# Tuning an antibody Fv against a Flavobacteriales HTH protein

The starting design is an antibody Fv, a pair of heavy and light variable domains, that has no dependable predicted placement on its target. That target is an HTH cro/C1-type domain-containing protein from Flavobacteriales, or possibly one domain of it.

Target sequence: MFTQEEIKGFKDELPLKGIQMIKSRTGISRPTIYKFLEGEEIRLHLAEKIWKEGWLIIQEMKEKRAELKRHAEEVLNKEY

Starting design: VH: QVQLVQSGAEVKKPGSSVKVSCRASGGTSNYYTFSWVRQAPGQGLEWMGGIIYNDDYRHYAQKFQGRVTITADASTSTAYMELSSLRSEDTAVYYCARRDYYGSGRLSSINYPLEYWGQGTLVTVSS VL: AIRMTQSPSSVSASVGDRVTITCRASQSIYSDLAWYQQKPGKAPKLLIYSASTLQSGVPSRFSGSGSGTDFTLTISSLQPEDFATYYCQQYLRLPTTFGPGTKVDIK

Every structure and every verdict on binding here is computed, not measured. Residues are numbered sequentially along each chain, not by an antibody scheme. Each step makes one or more swaps in the reference, meaning the best design so far.

## Step 1: light L92H

Does light L92H damage the interface with the target?

Result: Yes, predicted binding suffers. A polar histidine replaces leucine in CDR-L3, but neither design is placed reliably, so contacts cannot explain the drop. The starting design remains the reference.

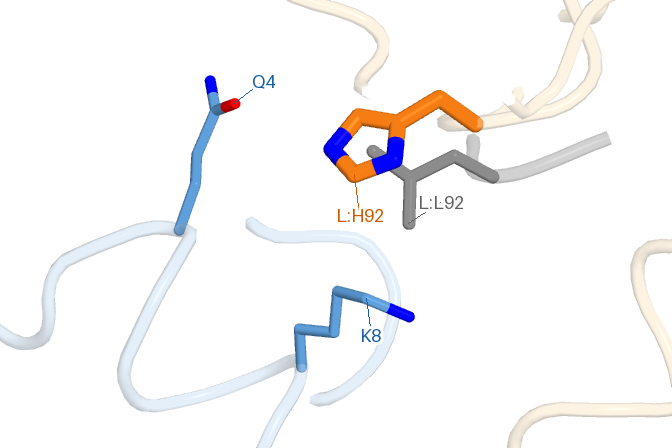
Light L92H near target Gln4 and Lys8, with the old side chain gray, the new one orange and target residues blue. Here and below, any dashes link polar atoms that lie close in one sampled model; the discussion ignores those that don't recur across predictions.

## Step 2: light P95S

How should light P95S rank against the reference?

Result: Above it in predicted binding, so the swap is kept. The Fv now takes a definite pose, with light Ser95 grazing target Glu38. So faint a contact explains little; removing proline may let CDR-L3 adopt a more suitable shape.

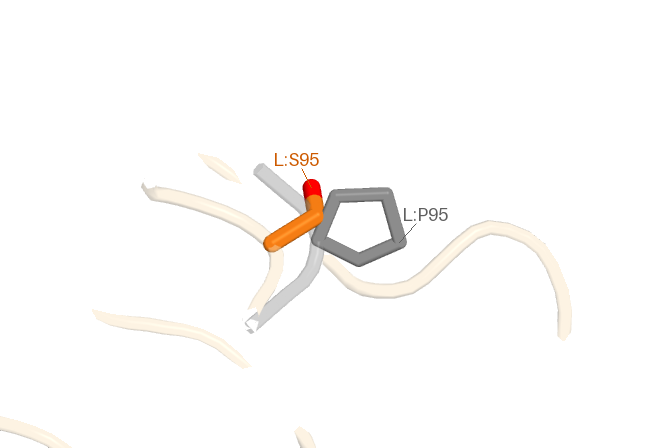
Light P95S, with no target residue close enough to draw.

## Step 3: light Y30L

How would binding shift with light Y30L?

Result: It is predicted to weaken, and tyrosine stays. Either side chain in CDR-L1 rests against target Glu5 and Lys8. However, packing is lost between heavy Asp55 and target Arg30, and between heavy Ile110 and target Leu16. The broad ring may help seat the whole Fv.

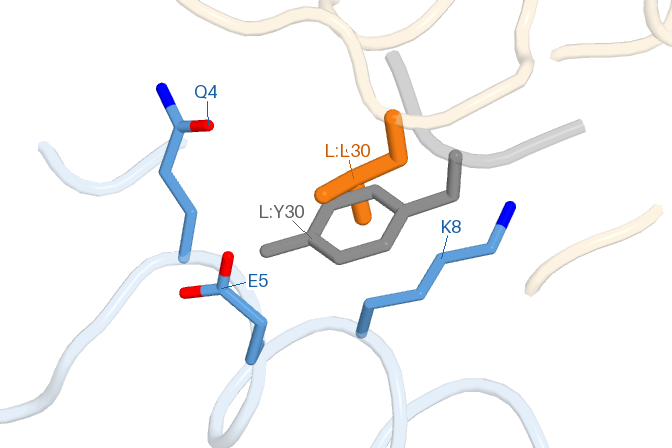
Light Y30L beside target Gln4, Glu5 and Lys8.

## Step 4: heavy Y57S and light S28N

True or false: heavy Y57S with light S28N changes binding very little.

Result: False; predicted binding deteriorates sharply, and neither swap is kept. In the reference, heavy Tyr57 in CDR-H2 lies against target Tyr34, while light Ser28 in CDR-L1 has a backbone hydrogen bond to target Gln4. The variant has no reliable pose. Lost aromatic packing is a plausible cause, but neither swap is tested alone.

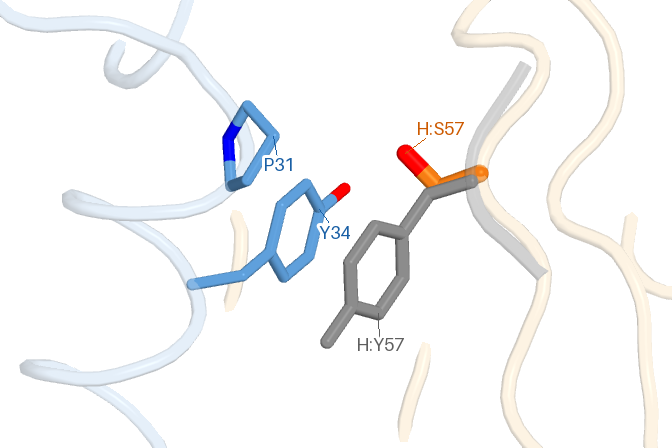
Heavy Y57S near target Pro31 and Tyr34, with the variant laid onto the earlier design's pose.

## Step 5: heavy G105R

Does heavy G105R harm the interface?

Result: Yes, modelled binding suffers greatly, so glycine stays. Heavy Gly105 in CDR-H3 shares a main-chain hydrogen bond with target Leu16. With arginine, the Fv's placement becomes uncertain. This close approach probably needs glycine's small size or flexibility.

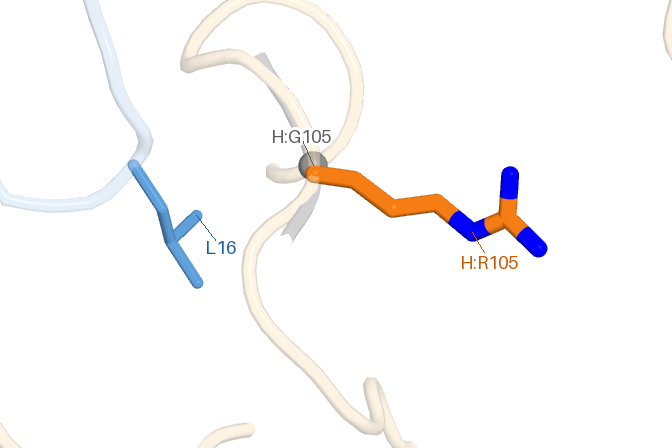
Heavy G105R beside target Leu16.

## Step 6: light L94G

Where does light L94G rank against the reference?

Result: Far below it in predicted binding, and the swap is dropped. Light Leu94 nestles against target Tyr34 and Glu38 and makes a backbone hydrogen bond to the latter. Glycine leaves no settled pose, perhaps because it both removes a nonpolar surface and loosens CDR-L3.

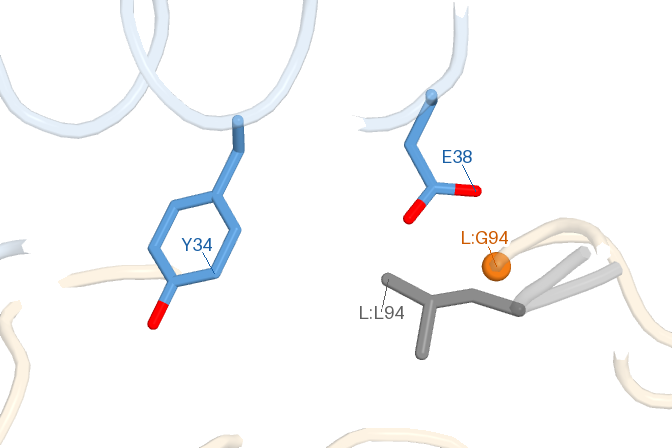
Light L94G beside target Tyr34 and Glu38.

## Step 7: heavy D55Q

What happens to binding if the Fv takes on heavy D55Q?

Result: It is expected to weaken, so aspartate stays. Heavy Asp55 in CDR-H2 sits against target Arg30 and Tyr34, forming a salt bridge with the first and a hydrogen bond with the second. Neutral glutamine hydrogen-bonds to both but loses the bridge and the packing, and heavy Ile110 comes off target Leu16. Hydrogen bonds alone seem a poor substitute.

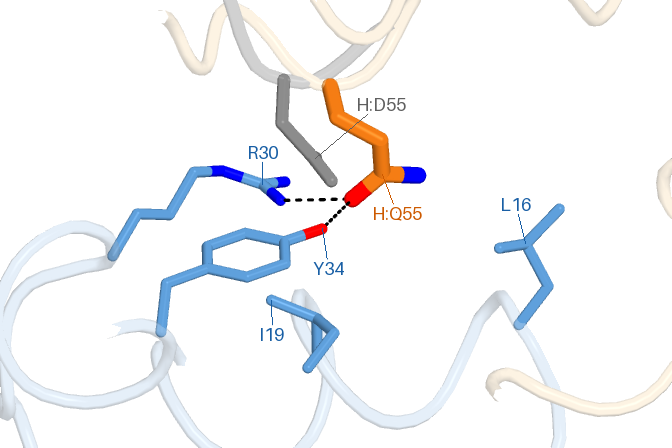
Heavy D55Q among target Leu16, Ile19, Arg30 and Tyr34.

## Step 8: heavy L107V and light L92F

True or false: heavy L107V with light L92F leaves binding much as it is.

Result: False; predicted binding improves, and both swaps join the reference. Like leucine, heavy Val107 fits against target Lys11, Leu14, Ile19 and Leu37. It keeps the main-chain hydrogen bond with target Leu14 and adds one with Lys11, while heavy Arg106 gains contact with target Met61.

Light Phe92 only brushes target Gln4, Lys8 and Lys11, whereas leucine packs against Gln4. The shorter, beta-branched valine may help the backbones pair, but the credit cannot be divided between the swaps.

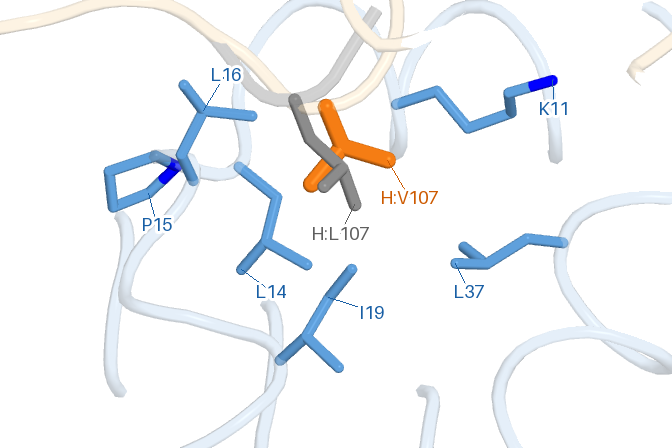
Heavy L107V among target Lys11, Leu14, Ile19, Leu37 and their neighbours.

## Step 9: heavy S108P

Is the interface damaged by heavy S108P?

Result: Yes, predicted binding suffers badly, and serine stays. Heavy Ser108 lies against target Lys11 and Asp12, pairing backbones with the first and hydrogen-bonding to the second. Proline has neither a backbone NH nor a hydroxyl, which probably undoes this arrangement.

The pose shifts, putting the proline against target Leu16 and Tyr34. Heavy Tyr57 trades target Pro31 for Lys35, Glu38 and Glu40, and heavy Arg106 loses its packing with target Asp12 and its hydrogen bond to Glu13.

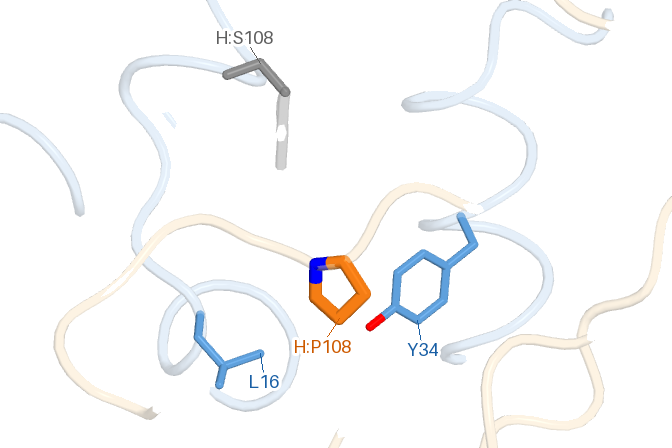
Heavy S108P near target Leu16 and Tyr34, with the old binder laid onto the new pose.

## Step 10: light L94N

How does light L94N compare with the reference?

Result: It ranks far below in modelled binding and is discarded. Asparagine retains leucine's packing and backbone bond with target Glu38 but loses Tyr34, and heavy Arg106 leaves target Met61. Together with step 6, this suggests that light position 94 needs nonpolar bulk against the target's aromatic ring.

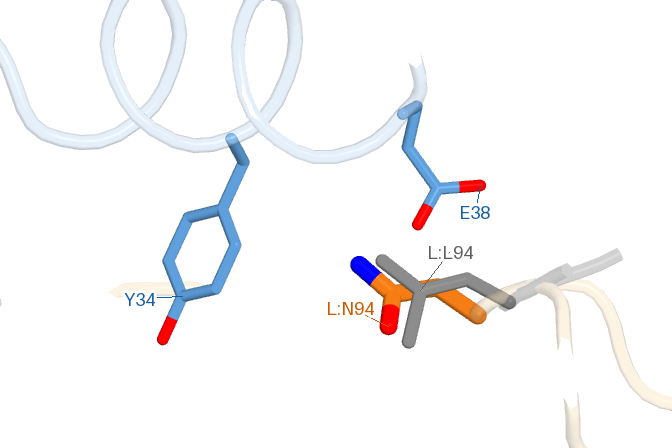
Light L94N beside target Tyr34 and Glu38.

## Step 11: heavy Y112F

How would binding respond to heavy Y112F?

Result: It is predicted to stay about the same, and the reference keeps tyrosine. Neither ring at this CDR-H3 position touches the target consistently, so the hydroxyl appears dispensable.

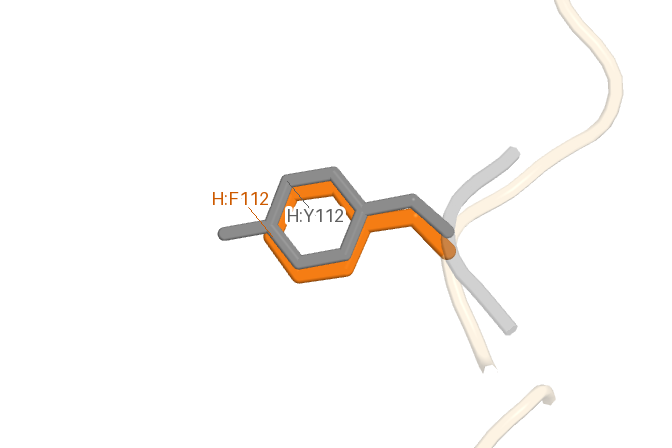
Heavy Y112F, with no target residue near enough to show.

## Step 12: heavy P113L

True or false: heavy P113L makes little difference to binding.

Result: False; predicted binding improves greatly, and this becomes the reference. Neither residue makes a lasting target contact, but heavy Arg106 gains packing against target Leu14. Replacing proline near the base of CDR-H3 may let the loop sit better, though the contacts alone do not explain so large a gain.

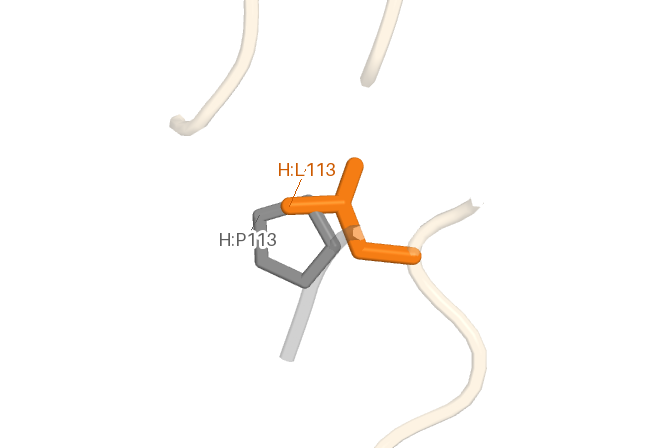
Heavy P113L, with no target residue within drawing range.

## Step 13: heavy Y102M

Does heavy Y102M hurt the interface?

Result: No, predicted binding holds, and the reference is unchanged. Tyrosine and methionine both merely skim target Leu16, suggesting that this CDR-H3 position does not need a ring.

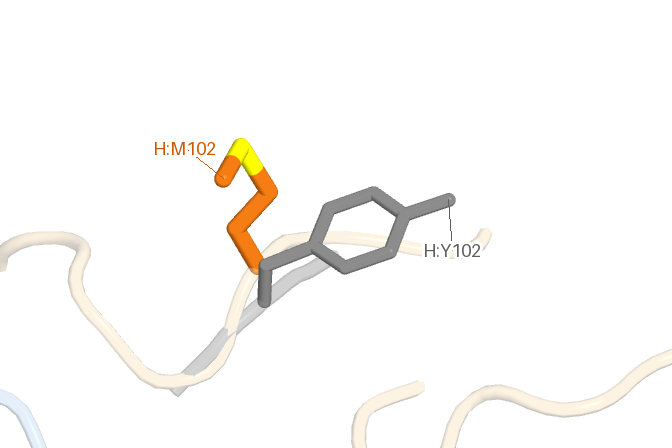
Heavy Y102M, with no target residue close enough to appear.

## Step 14: heavy D55R

Where should heavy D55R be placed relative to the reference?

Result: Far below it in predicted binding, so aspartate stays. The salt bridge to target Arg30 and hydrogen bond to Tyr34 give way to glancing contacts with those residues and Leu16. Heavy Arg106 also loses target Leu14. Facing a target arginine, negative aspartate does best, neutral glutamine worse and positive arginine far worse, which points to charge, although bulk may contribute.

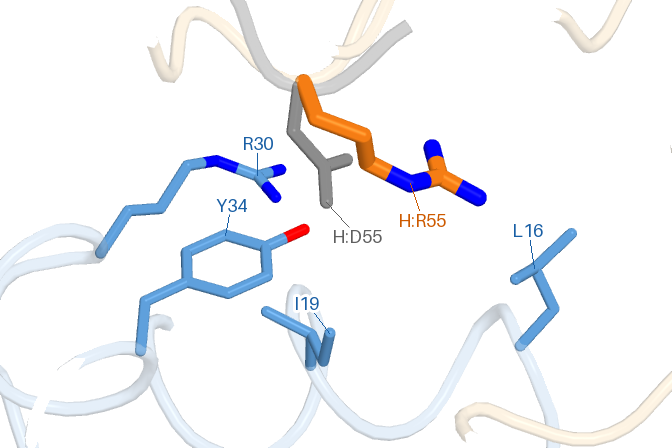
Heavy D55R among target Leu16, Ile19, Arg30 and Tyr34.

## Step 15: heavy V107L and light S95N

How would binding shift with heavy V107L and light S95N together?

Result: It is computed to weaken, and both swaps are dropped. Heavy Leu107 keeps valine's contacts, including both main-chain bonds, and adds target Leu37. Light Asn95 turns a faint touch on target Glu38 into a backbone hydrogen bond, and heavy His59 meets target Tyr34.

However, heavy Gly105 loses its bond to target Leu16, and heavy Arg106 loses target Leu14 and Met61. These CDR-H3 losses seem to outweigh the gains, though neither swap can be blamed alone.

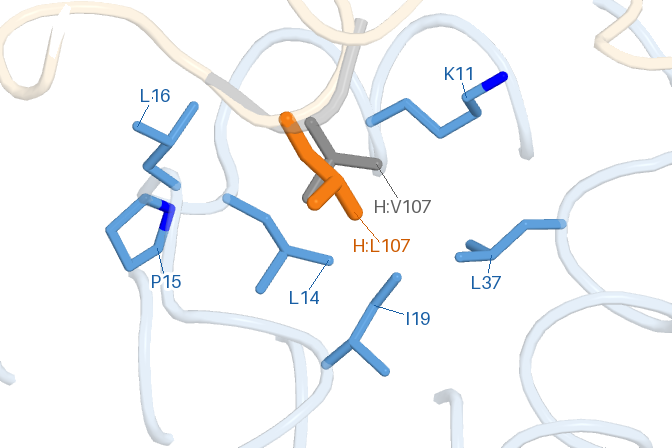
Heavy V107L among target Lys11, Leu14, Leu16, Ile19, Leu37 and Pro15.

## Step 16: heavy Y31H and heavy R106L

True or false: heavy Y31H with heavy R106L barely alters binding.

Result: False; modelled binding deteriorates steeply, and the reference stands. Heavy Tyr31 in CDR-H1 leans on target Leu16, whereas histidine finds no steady partner. Heavy Arg106 lies along target Asp12, Glu13, Leu14 and Met61 and hydrogen-bonds to the Glu13 backbone, whereas leucine only grazes target residues 11 to 16. Heavy Val107 also loses its main-chain bond with target Lys11. Either swap, or both, could be responsible.

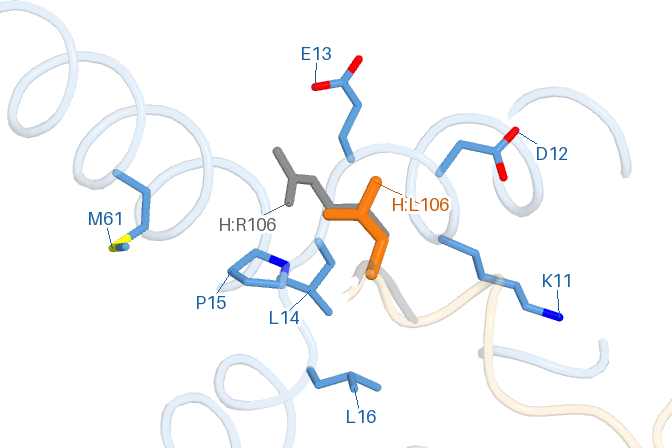
Heavy R106L near target Lys11 through Leu16 and Met61.

## Step 17: heavy R106M

Does heavy R106M damage the interface?

Result: Yes, predicted binding suffers severely, so arginine stays. Methionine gives up arginine's packing and hydrogen bond for marginal contacts with target Leu16 and Arg65. Length alone is apparently insufficient: beside the target's acidic Asp12 and Glu13, a positive hydrogen-bond donor seems to matter.

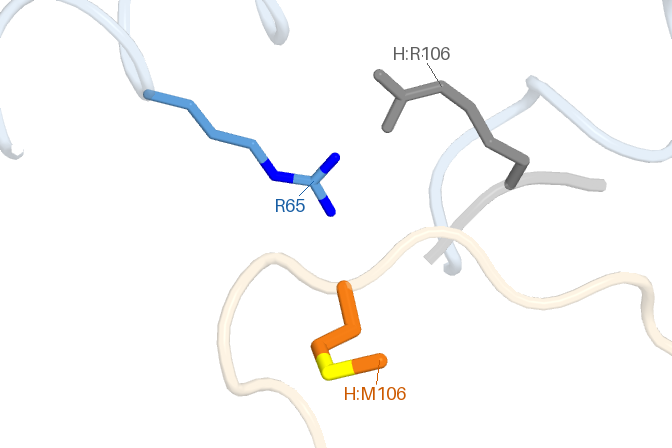
Heavy R106M near target Arg65, with the old binder laid onto the new pose.

## Step 18: heavy R106K and heavy S109D

How should heavy R106K with heavy S109D rank against the reference?

Result: About level in predicted binding, and the pair is not adopted. Lysine still lies along target Asp12, Glu13 and Leu14, though it lacks the Met61 contact and Glu13 hydrogen bond and approaches the like-charged target Arg65. Neither serine nor aspartate at heavy position 109 engages the target steadily. This fits a need for positive charge at heavy position 106, although the swaps could be offsetting each other.

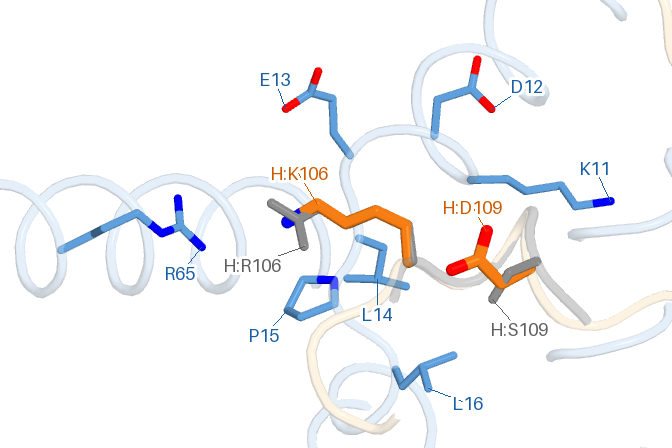
Heavy R106K and S109D with target Lys11 through Leu16 and Arg65.

## The best design

The best design comes from step 12 and carries heavy L107V and P113L with light L92F and P95S. It is predicted to bind far better than the start, with a confidently modelled interface.

Final design: VH: QVQLVQSGAEVKKPGSSVKVSCRASGGTSNYYTFSWVRQAPGQGLEWMGGIIYNDDYRHYAQKFQGRVTITADASTSTAYMELSSLRSEDTAVYYCARRDYYGSGRVSSINYLLEYWGQGTLVTVSS VL: AIRMTQSPSSVSASVGDRVTITCRASQSIYSDLAWYQQKPGKAPKLLIYSASTLQSGVPSRFSGSGSGTDFTLTISSLQPEDFATYYCQQYFRLSTTFGPGTKVDIK

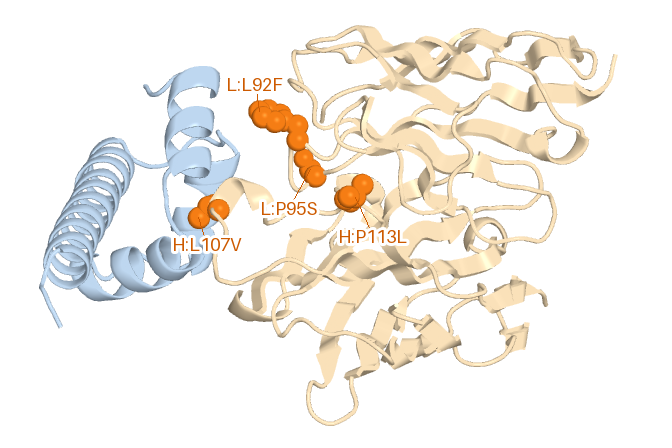
The whole final complex, with the target pale blue, the binder pale orange and side chains that differ from the start as orange spheres.

## What this target wants from a binder

The predictions favor a CDR-H3 that pairs its backbone with target Lys11, Leu14 and Leu16. On the heavy chain, that means glycine at 105, a long positive side chain at 106 and serine at 108. Nonpolar valine suits heavy 107, though its edge over leucine is never isolated. Heavy 102 and 112 tolerate the swaps tried.

Around target Arg30, Tyr34 and Glu38, they favor an acid at heavy 55 and nonpolar bulk at light 94, with the ring of heavy Tyr57 alongside. Near target Gln4, Glu5 and Lys8, they prefer tyrosine to leucine at light 30, and light Phe92 adds packing in the final model.

They also favor replacing the prolines at heavy 113 and light 95 with leucine and serine respectively, despite little or no direct contact. They argue against bulk at heavy 105, nonpolar residues at heavy 106, proline at heavy 108, removing or reversing the charge at heavy 55, and tiny or polar residues at light 94.